The starting design was a 120-residue nanobody with no reliable predicted pose on its target, a PrcB C-terminal domain-containing protein from Planctomycetota (possibly one domain of it). Nothing was measured in a lab: all structures and effects were computed.

Target sequence: MLVGAVAIVGCQLDKPGPTTLPADAEELPILWQTSGTYSRLTKAVRLVIRDAGTLAQVPLCEVPVNFETEMVLLAGLGPTPRSDCGIIIQQAWKKNGRIWVLERQVYPGSQMSSGLRPASPWTVVVVPRSDLDVEGYSSSPPRGLLLPGSPPH

Starting nanobody: QVQLVETGGGLVQAGGSLRLSCAASGNISSINEMGWFRQAPGKQRELVAAITRGGSTDYADSVKGRFTISRDNTKGSVYLQMNSLKPEDTAVYYCAALVSEGRDDTPVYWGRGTQVTVSS

Structure prediction before any mutation:
Amino acid sequence: MLVGAVAIVGCQLDKPGPTTLPADAEELPILWQTSGTYSRLTKAVRLVIRDAGTLAQVPLCEVPVNFETEMVLLAGLGPTPRSDCGIIIQQAWKKNGRIWVLERQVYPGSQMSSGLRPASPWTVVVVPRSDLDVEGYSSSPPRGLLLPGSPPH
Amino acid sequence: QVQLVETGGGLVQAGGSLRLSCAASGNISSINEMGWFRQAPGKQRELVAAITRGGSTDYADSVKGRFTISRDNTKGSVYLQMNSLKPEDTAVYYCAALVSEGRDDTPVYWGRGTQVTVSS
């Protein structure tokens, strides 16, 4: 039992979500995607970002986005004790007047030799702009989302 | 940042071969490791093969002996030679680049993927 529990205690998404693209859904193309193992994110987060001011509050990476025609989806798992797993956004689609996001685990392979180092995995994608609600995603970053940055010089 | 473009996917009969190519552009000097992931419908994205700047390789057990990863550091390119293809190799194949930026930043940049379909 404990051996089986240890074998299962790995990278898991922090919340349930869609698992497949419905046959009749209008897919949103993912125009650009990056992900990372480490960040200053202090908690799990799901953001839809439609302006540069909001994006600047969550500086995980440089994002090549034109907010006139595009928007950003951001997903973070928050702190994890292991650095051997990650998150990606595989697909997004419109259905029933909402946007749905399919999130998946990514196993980065054996090059995660620092797997005992604390992690806070994240992913960022660019998709076409829409004003529809994104299921499970908020338009405003929560308070205290980021650890304080690097010390000033 | 890095941008990645895959080519070389397509339809092939079981037992056949394909060669995937991935070209990187942007800040390619910061790329530590390149590799290939694949994702079949309804499954998670899984590592297929990876190669370091120094040439060390890692393969998924399911592809060992059939797939070969290689890298051209001069061009910033990575390749996947896929031999003895099986229907279970059918997936979208994604190029990935692990980049060292800043103190703790090691983002992975992804390509948009190329479809590989292996018919029986």
């Amino acid at each position: 039992m404990l051996v089986g529990a240890v074998a299962i205690v790995g990278c898991q998404l922090d919340k349930p979500g869609p698992t497949t693209l419905p046959a009749d859904a209008e897919e949103l193309p993912i125009l650009w995607q990056t992900s990372g193992t480490y960040s200053r994110l202090t908690k799990a987060v799901r953001l839809v970002i439609r302006d540069a001011g909001t994006l600047a509050q969550v500086p995980l990476c440089e994002v090549p986005v034109n907010f006139e025609t595009e928007m950003v989806l951001l997903a973070g798992l928050g702190p994890t004790p292991r650095s051997d797993c990650g998150i990606i956004i595989q697909q997004a689609w419109k259905k029933n007047g909402r946007i749905w996001v399919l999130e998946r685990q990514v196993y980065p392979g054996s090059q995660m030799s620092s797997g005992l180092r604390p992690a806070s995995p994240w992913t960022v994608v660019v998709v076409p702009r829409s004003d529809l609600d994104v299921e499970g995603y908020s338009s405003s970053p929560p308070r205290g989302l980021l650890l304080p940055g690097s010390p000033p010089h | 940042q890095v941008q990645l473009v895959e080519t070389g996917g397509g339809l092939v009969q079981a037992g056949g071969s394909l060669r995937l190519s991935c070209a990187a552009s942007g800040n390619i000097s910061s790329i530590n490791e390149m590799g290939w992931f694949r994702q079949a419908p309804g499954k998670q994205r899984e590592l297929v093969a990876a190669i370091t700047r120094g040439g060390s390789t890692d393969y998924a057990d399911s592809v060992k002996g059939r797939f070969t990863i290689s890298r051209d550091n001069t061009k910033g390119s990575v390749y996947l030679q896929m031999n003895s293809l099986k229907p279970e190799d059918t997936a979208v194949y994604y190029c990935a680049a692990l980049v060292s930026e800043g103190r703790d930043d090691t983002p992975v940049y992804w390509g948009r993927g190329t479809q590989v379909t292996v018919s029986s």

Numbering runs sequentially along each chain, without an antibody scheme. Every swap was made in the binder, on the best design so far, called the baseline.

## Variant 1: E33L, Y109K

With the binder unplaced, neither E33 in CDR1 nor Y109 in CDR3 had assignable contacts. The pair of swaps was disfavored by the calculation and dropped. There was still no dependable pose to explain why.

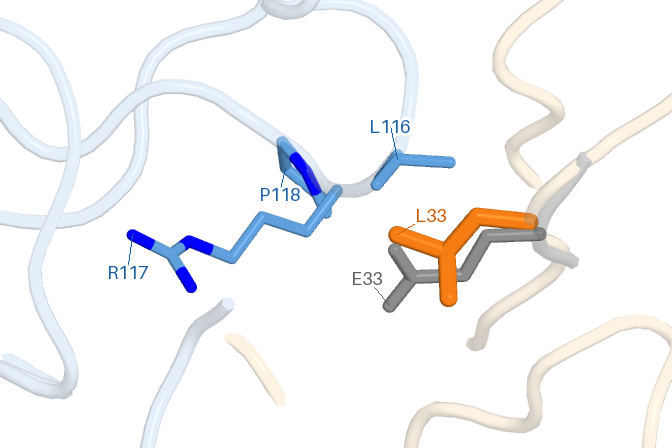
E33L near target L116, R117 and P118, with the old binder overlaid on the new pose (old side chain gray, new orange, target blue). Throughout, dashed lines are the polar contacts of just the one model drawn; the text follows the consensus of the predictions, so the two can differ.

## Variant 2: V108T

V108 in CDR3 likewise had no known partner. Threonine gave a predicted gain and became the baseline. A pose emerged in which its backbone hydrogen-bonded to target T34 and to the backbone of target S35, as in strand pairing. Valine has the same backbone, so these bonds leave the hydroxyl's role unclear.

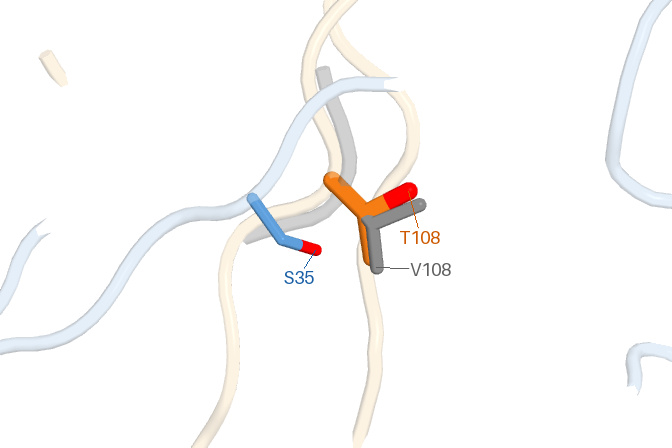
V108T beside target S35.

## Variant 3: A50S

A50 in CDR2 had no consistent contact. Serine was predicted to diminish binding and was not kept. It found no partner either. Binder Q39 gained packing on target Q90, but binder Q1, F37 and R45 lost contacts with target W32, P108 and Y107, respectively, suggesting an indirect shift in the fit.

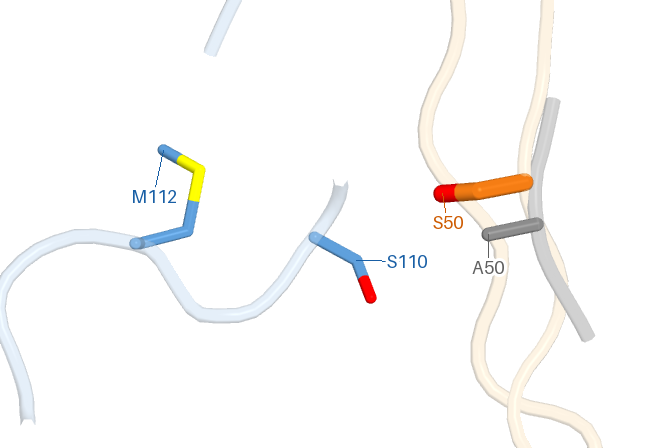
A50S with target S110 and M112.

## Variant 4: A96V, L98V, T108S

In CDR3, A96 and L98 had no regular partners, while T108 bonded to target T34 and S35. The combination brought a large predicted loss and was discarded. The pose became uncertain, and no single swap could be blamed.

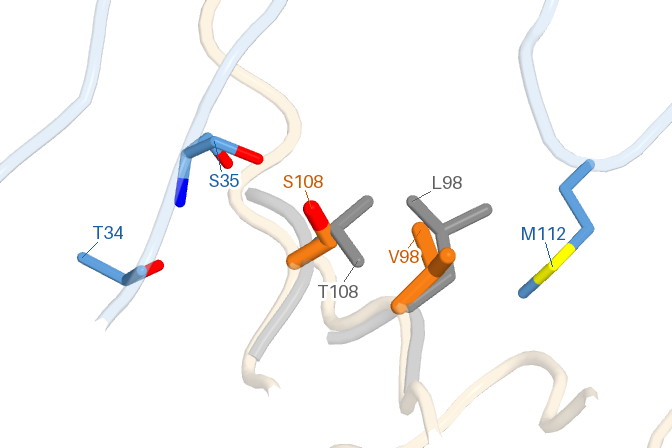
T108S and L98V overlaid on the baseline pose, with target T34, S35 and M112.

## Variant 5: E33N

Binder E33 only grazed target Q111. Asparagine was predicted to boost binding greatly and entered the baseline. It hydrogen-bonded to the backbone of Q111, probably because its amide can donate a bond to a carbonyl, which a charged glutamate cannot.

In the framework, R45 gained hydrogen bonds to target Q33 and Q105, and Q39 packed on target Q90, although binder Q1 left target W32.

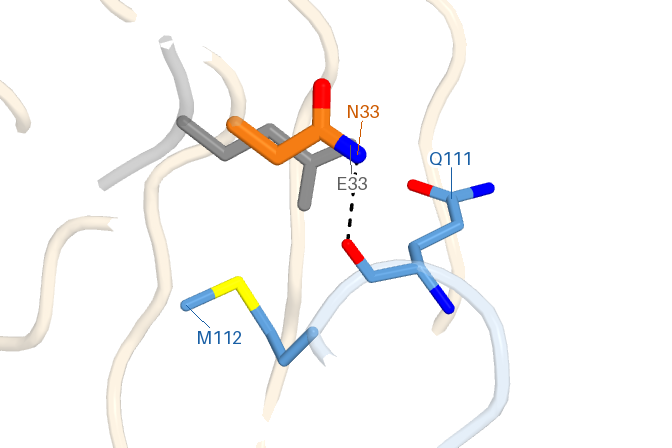
E33N beside target Q111 and M112.

## Variant 6: T52L, L98N

T52 in CDR2 brushed target Q111, and binder L98 now packed on target M112. The calculation strongly disfavored the pair, so the baseline stood. No clear pose remained. A polar amide may suit methionine poorly, but the leucine at 52 could also have been responsible.

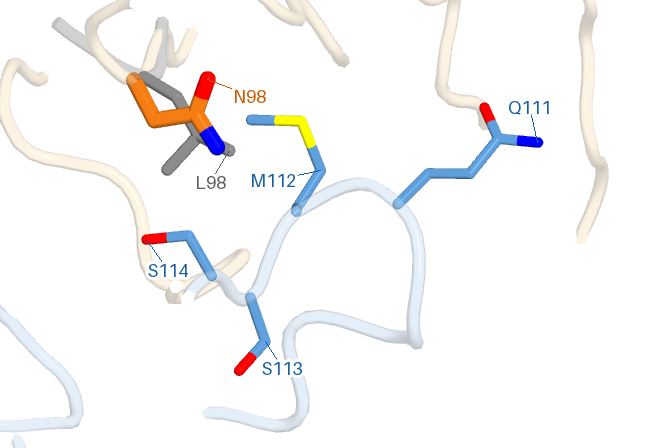
L98N overlaid on the baseline pose, with target Q111, M112, S113 and S114.

## Variant 7: A50L

Binder A50 by now rested against target M112. Leucine produced a large predicted loss and was set aside. It packed on target Q111 and M112, and binder D58 reached Q111. However, the bond from binder N33 to Q111 disappeared, as did the contacts of binder Q39 with target Q90 and binder R45 with target Q33. The extra bulk probably displaced the target loop.

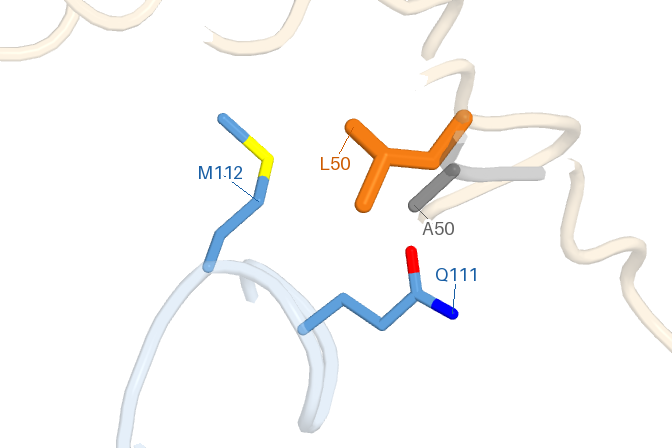
A50L against target Q111 and M112.

## Variant 8: L98Y, E101A, R103G

Within CDR3, L98 lay on target M112, E101 skimmed target C61, and R103 had no lasting contact. Predicted binding fell sharply, and the swaps were dropped. The binder could no longer be placed reliably. Crowding by tyrosine or a floppier loop from glycine were possible causes, neither tested alone.

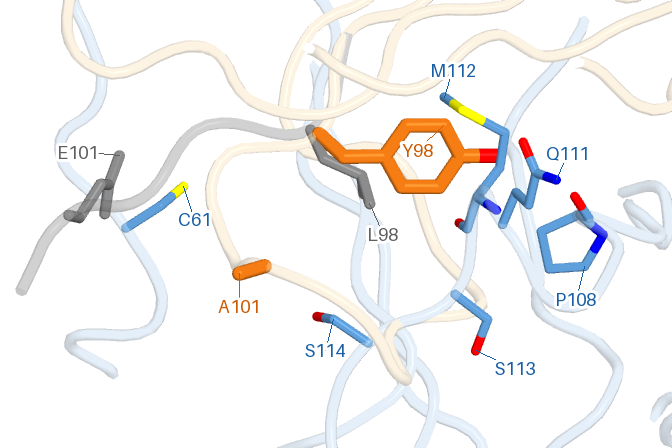
L98Y and E101A overlaid on the baseline pose, with target C61, P108 and Q111 to S114.

## Variant 9: A50G

This swap removed the methyl group that binder A50 placed on target M112. It gave a predicted loss, so alanine stayed. Glycine merely brushed target Q111, and new packing there by binder D58 did not compensate. Position 50 seemed to need a side chain, though a small one.

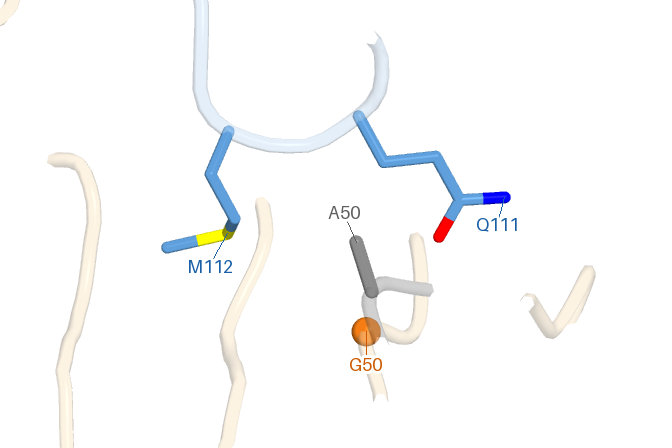
A50G near target Q111 and M112.

## Variant 10: A97K

A97, at the base of CDR3, made only glancing contact with target M112. Lysine was heavily disfavored by the calculation and not retained. The pose became unreliable. This position usually faces into the nanobody, where a long, charged side chain would likely disturb the loop's footing.

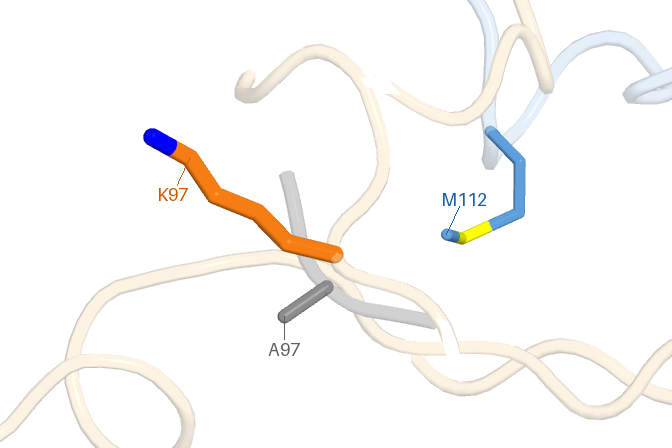
A97K overlaid on the baseline pose, with target M112.

## Variant 11: N33W, T57Y, T108N

Binder N33 bonded to the backbone of target Q111, T57 in CDR2 grazed that residue, and T108 bonded to target T34 and S35. A large predicted loss left the baseline unchanged. No trustworthy pose survived. Replacing the asparagine and putting two aromatic rings near Q111 may have contributed, but the effects were inseparable.

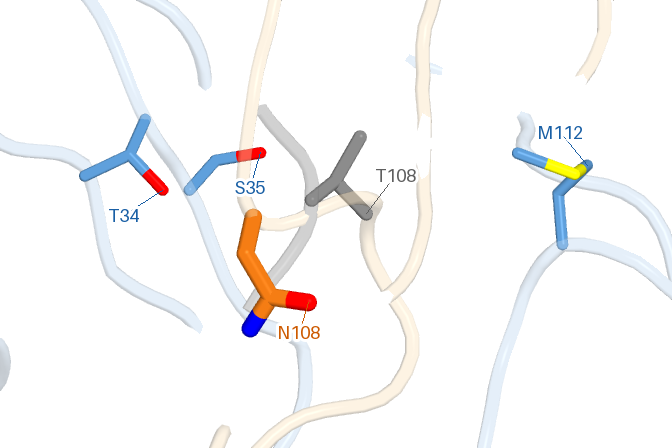
T108N overlaid on the baseline pose, with target T34, S35 and M112.

## Variant 12: I51L, L98M, T108I

I51 in CDR2 lightly touched target Q111, binder L98 packed on target M112, and binder T108 held target T34 and S35. The calculation favored this set, and all three were carried forward.

L51 had no steady partner, while M98 covered target M112 and S113. I108 kept both backbone bonds, so they needed no hydroxyl, and added packing on M112. Binder D58 reached target Q111, although binder R45 lost its bonds to target Q33, Q105 and Y107. Fuller nonpolar burial of M112 plausibly helped, but no swap was isolated.

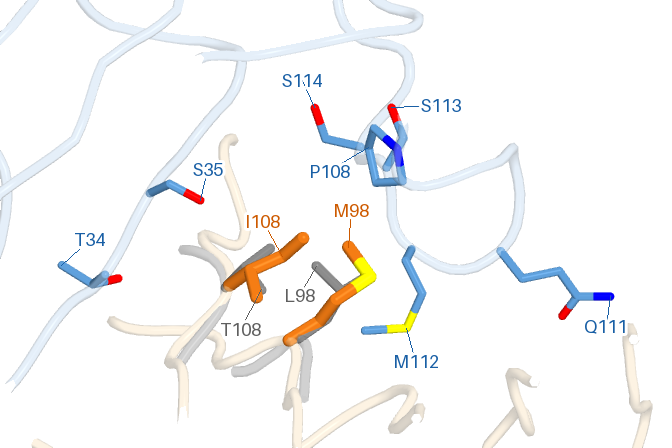
T108I and L98M with target T34, S35, P108 and Q111 to S114.

## Variant 13: Y109D

Binder Y109 packed against target W32 and T34. Aspartate was predicted to diminish binding severely and was dropped. The pose lost definition, probably because a short, charged group could not replace a ring lying against tryptophan.

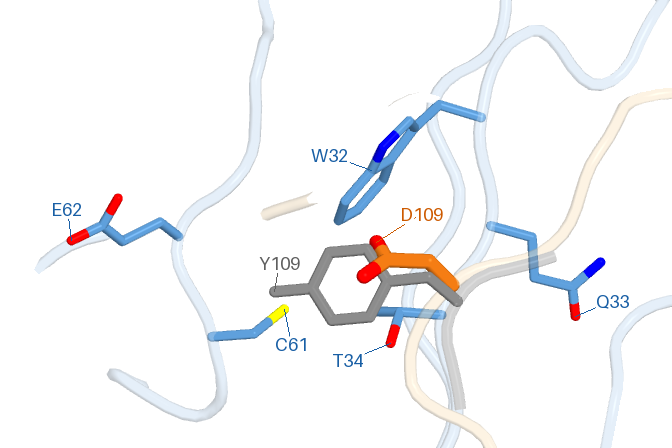
Y109D overlaid on the baseline pose, with target W32, Q33, T34, C61 and E62.

## Variant 14: I108R

Binder I108 joined backbone bonds to target T34 and S35 with packing on target M112. Arginine caused a steep predicted loss, so isoleucine remained. No firm pose was found. A long, charged side chain presumably fitted badly between the target strand and the methionine.

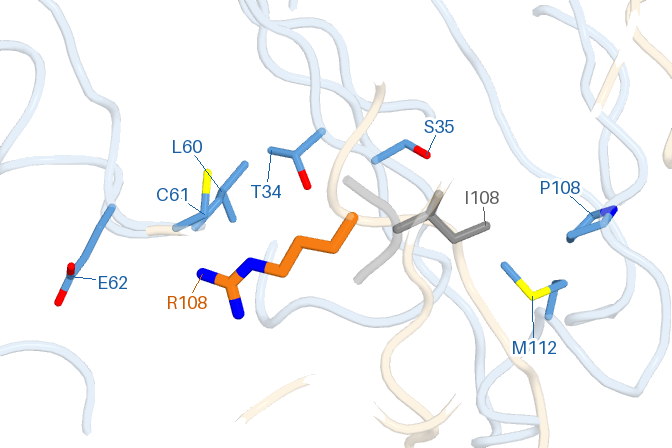
I108R overlaid on the baseline pose, with target T34, S35, L60 to E62, P108 and M112.

## Variant 15: A50S, D104Y

Binder A50 packed on target Q111 and M112, while D104 in CDR3 had no stable partner. Together the swaps gave a predicted gain and were kept.

S50 retained the packing and hydrogen-bonded to Q111. Y104 spread across target P59, L60, C61 and E62, a largely nonpolar loop that likely suited a ring better than an acid. Binder Q44 and R45 engaged target Q105 and binder L47 met target P108, while binder D58 left Q111. Serine alone had been disfavored on an earlier baseline, so either its surroundings now suited it or tyrosine outweighed its cost.

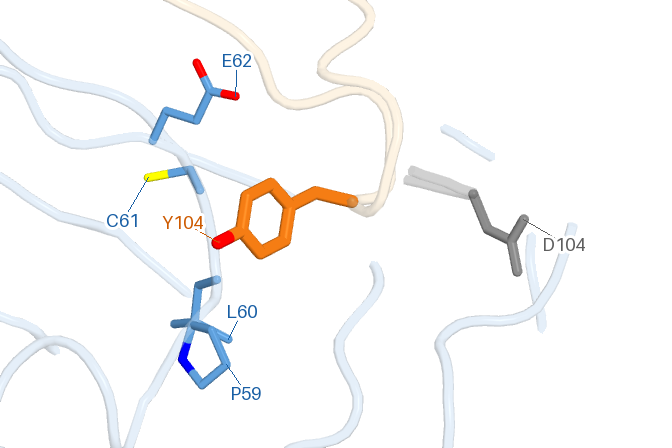
D104Y with target P59, L60, C61 and E62, the old binder overlaid on the new pose.

## The resulting design

Variant 15 was the best overall, with a confidently modelled interface and a large predicted gain over the start. It carried E33N, A50S, I51L, L98M, D104Y and V108I.

Final nanobody: QVQLVETGGGLVQAGGSLRLSCAASGNISSINNMGWFRQAPGKQRELVASLTRGGSTDYADSVKGRFTISRDNTKGSVYLQMNSLKPEDTAVYYCAAMVSEGRYDTPIYWGRGTQVTVSS

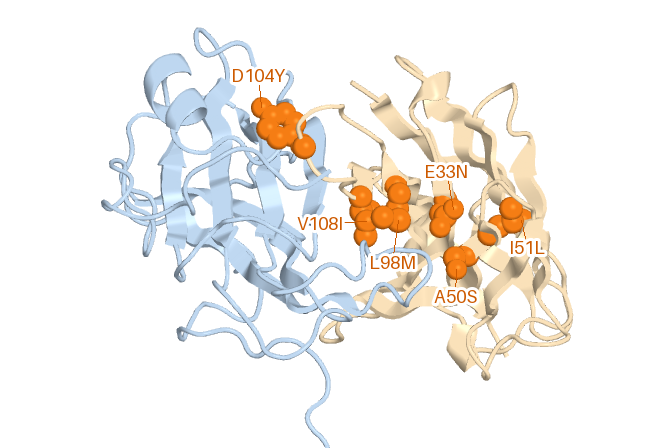
The final complex, target pale blue and binder pale orange, with changed side chains as orange spheres.

## What the target wants

At the target's Q111–M112 loop, the predictions favored asparagine at binder position 33 for a backbone bond, a small side chain at 50 (alanine, or serine alongside Y104), and nonpolar leucine or methionine at 98.

Along the target's W32–S35 strand, they favored backbone pairing through binder 108 and W110, with threonine or isoleucine at 108 and tyrosine at 109. Tyrosine at binder 104, beside E101, covered the target's P59–E62 loop, though it was never tested alone. Framework F37, Q39, Q44, R45 and L47, none of them varied, completed the modelled interface against target I88, Q90 and Q105–P108.

The clearest things to avoid, by these predictions, were leucine or glycine at binder 50, lysine at 97, arginine at 108 and aspartate at 109.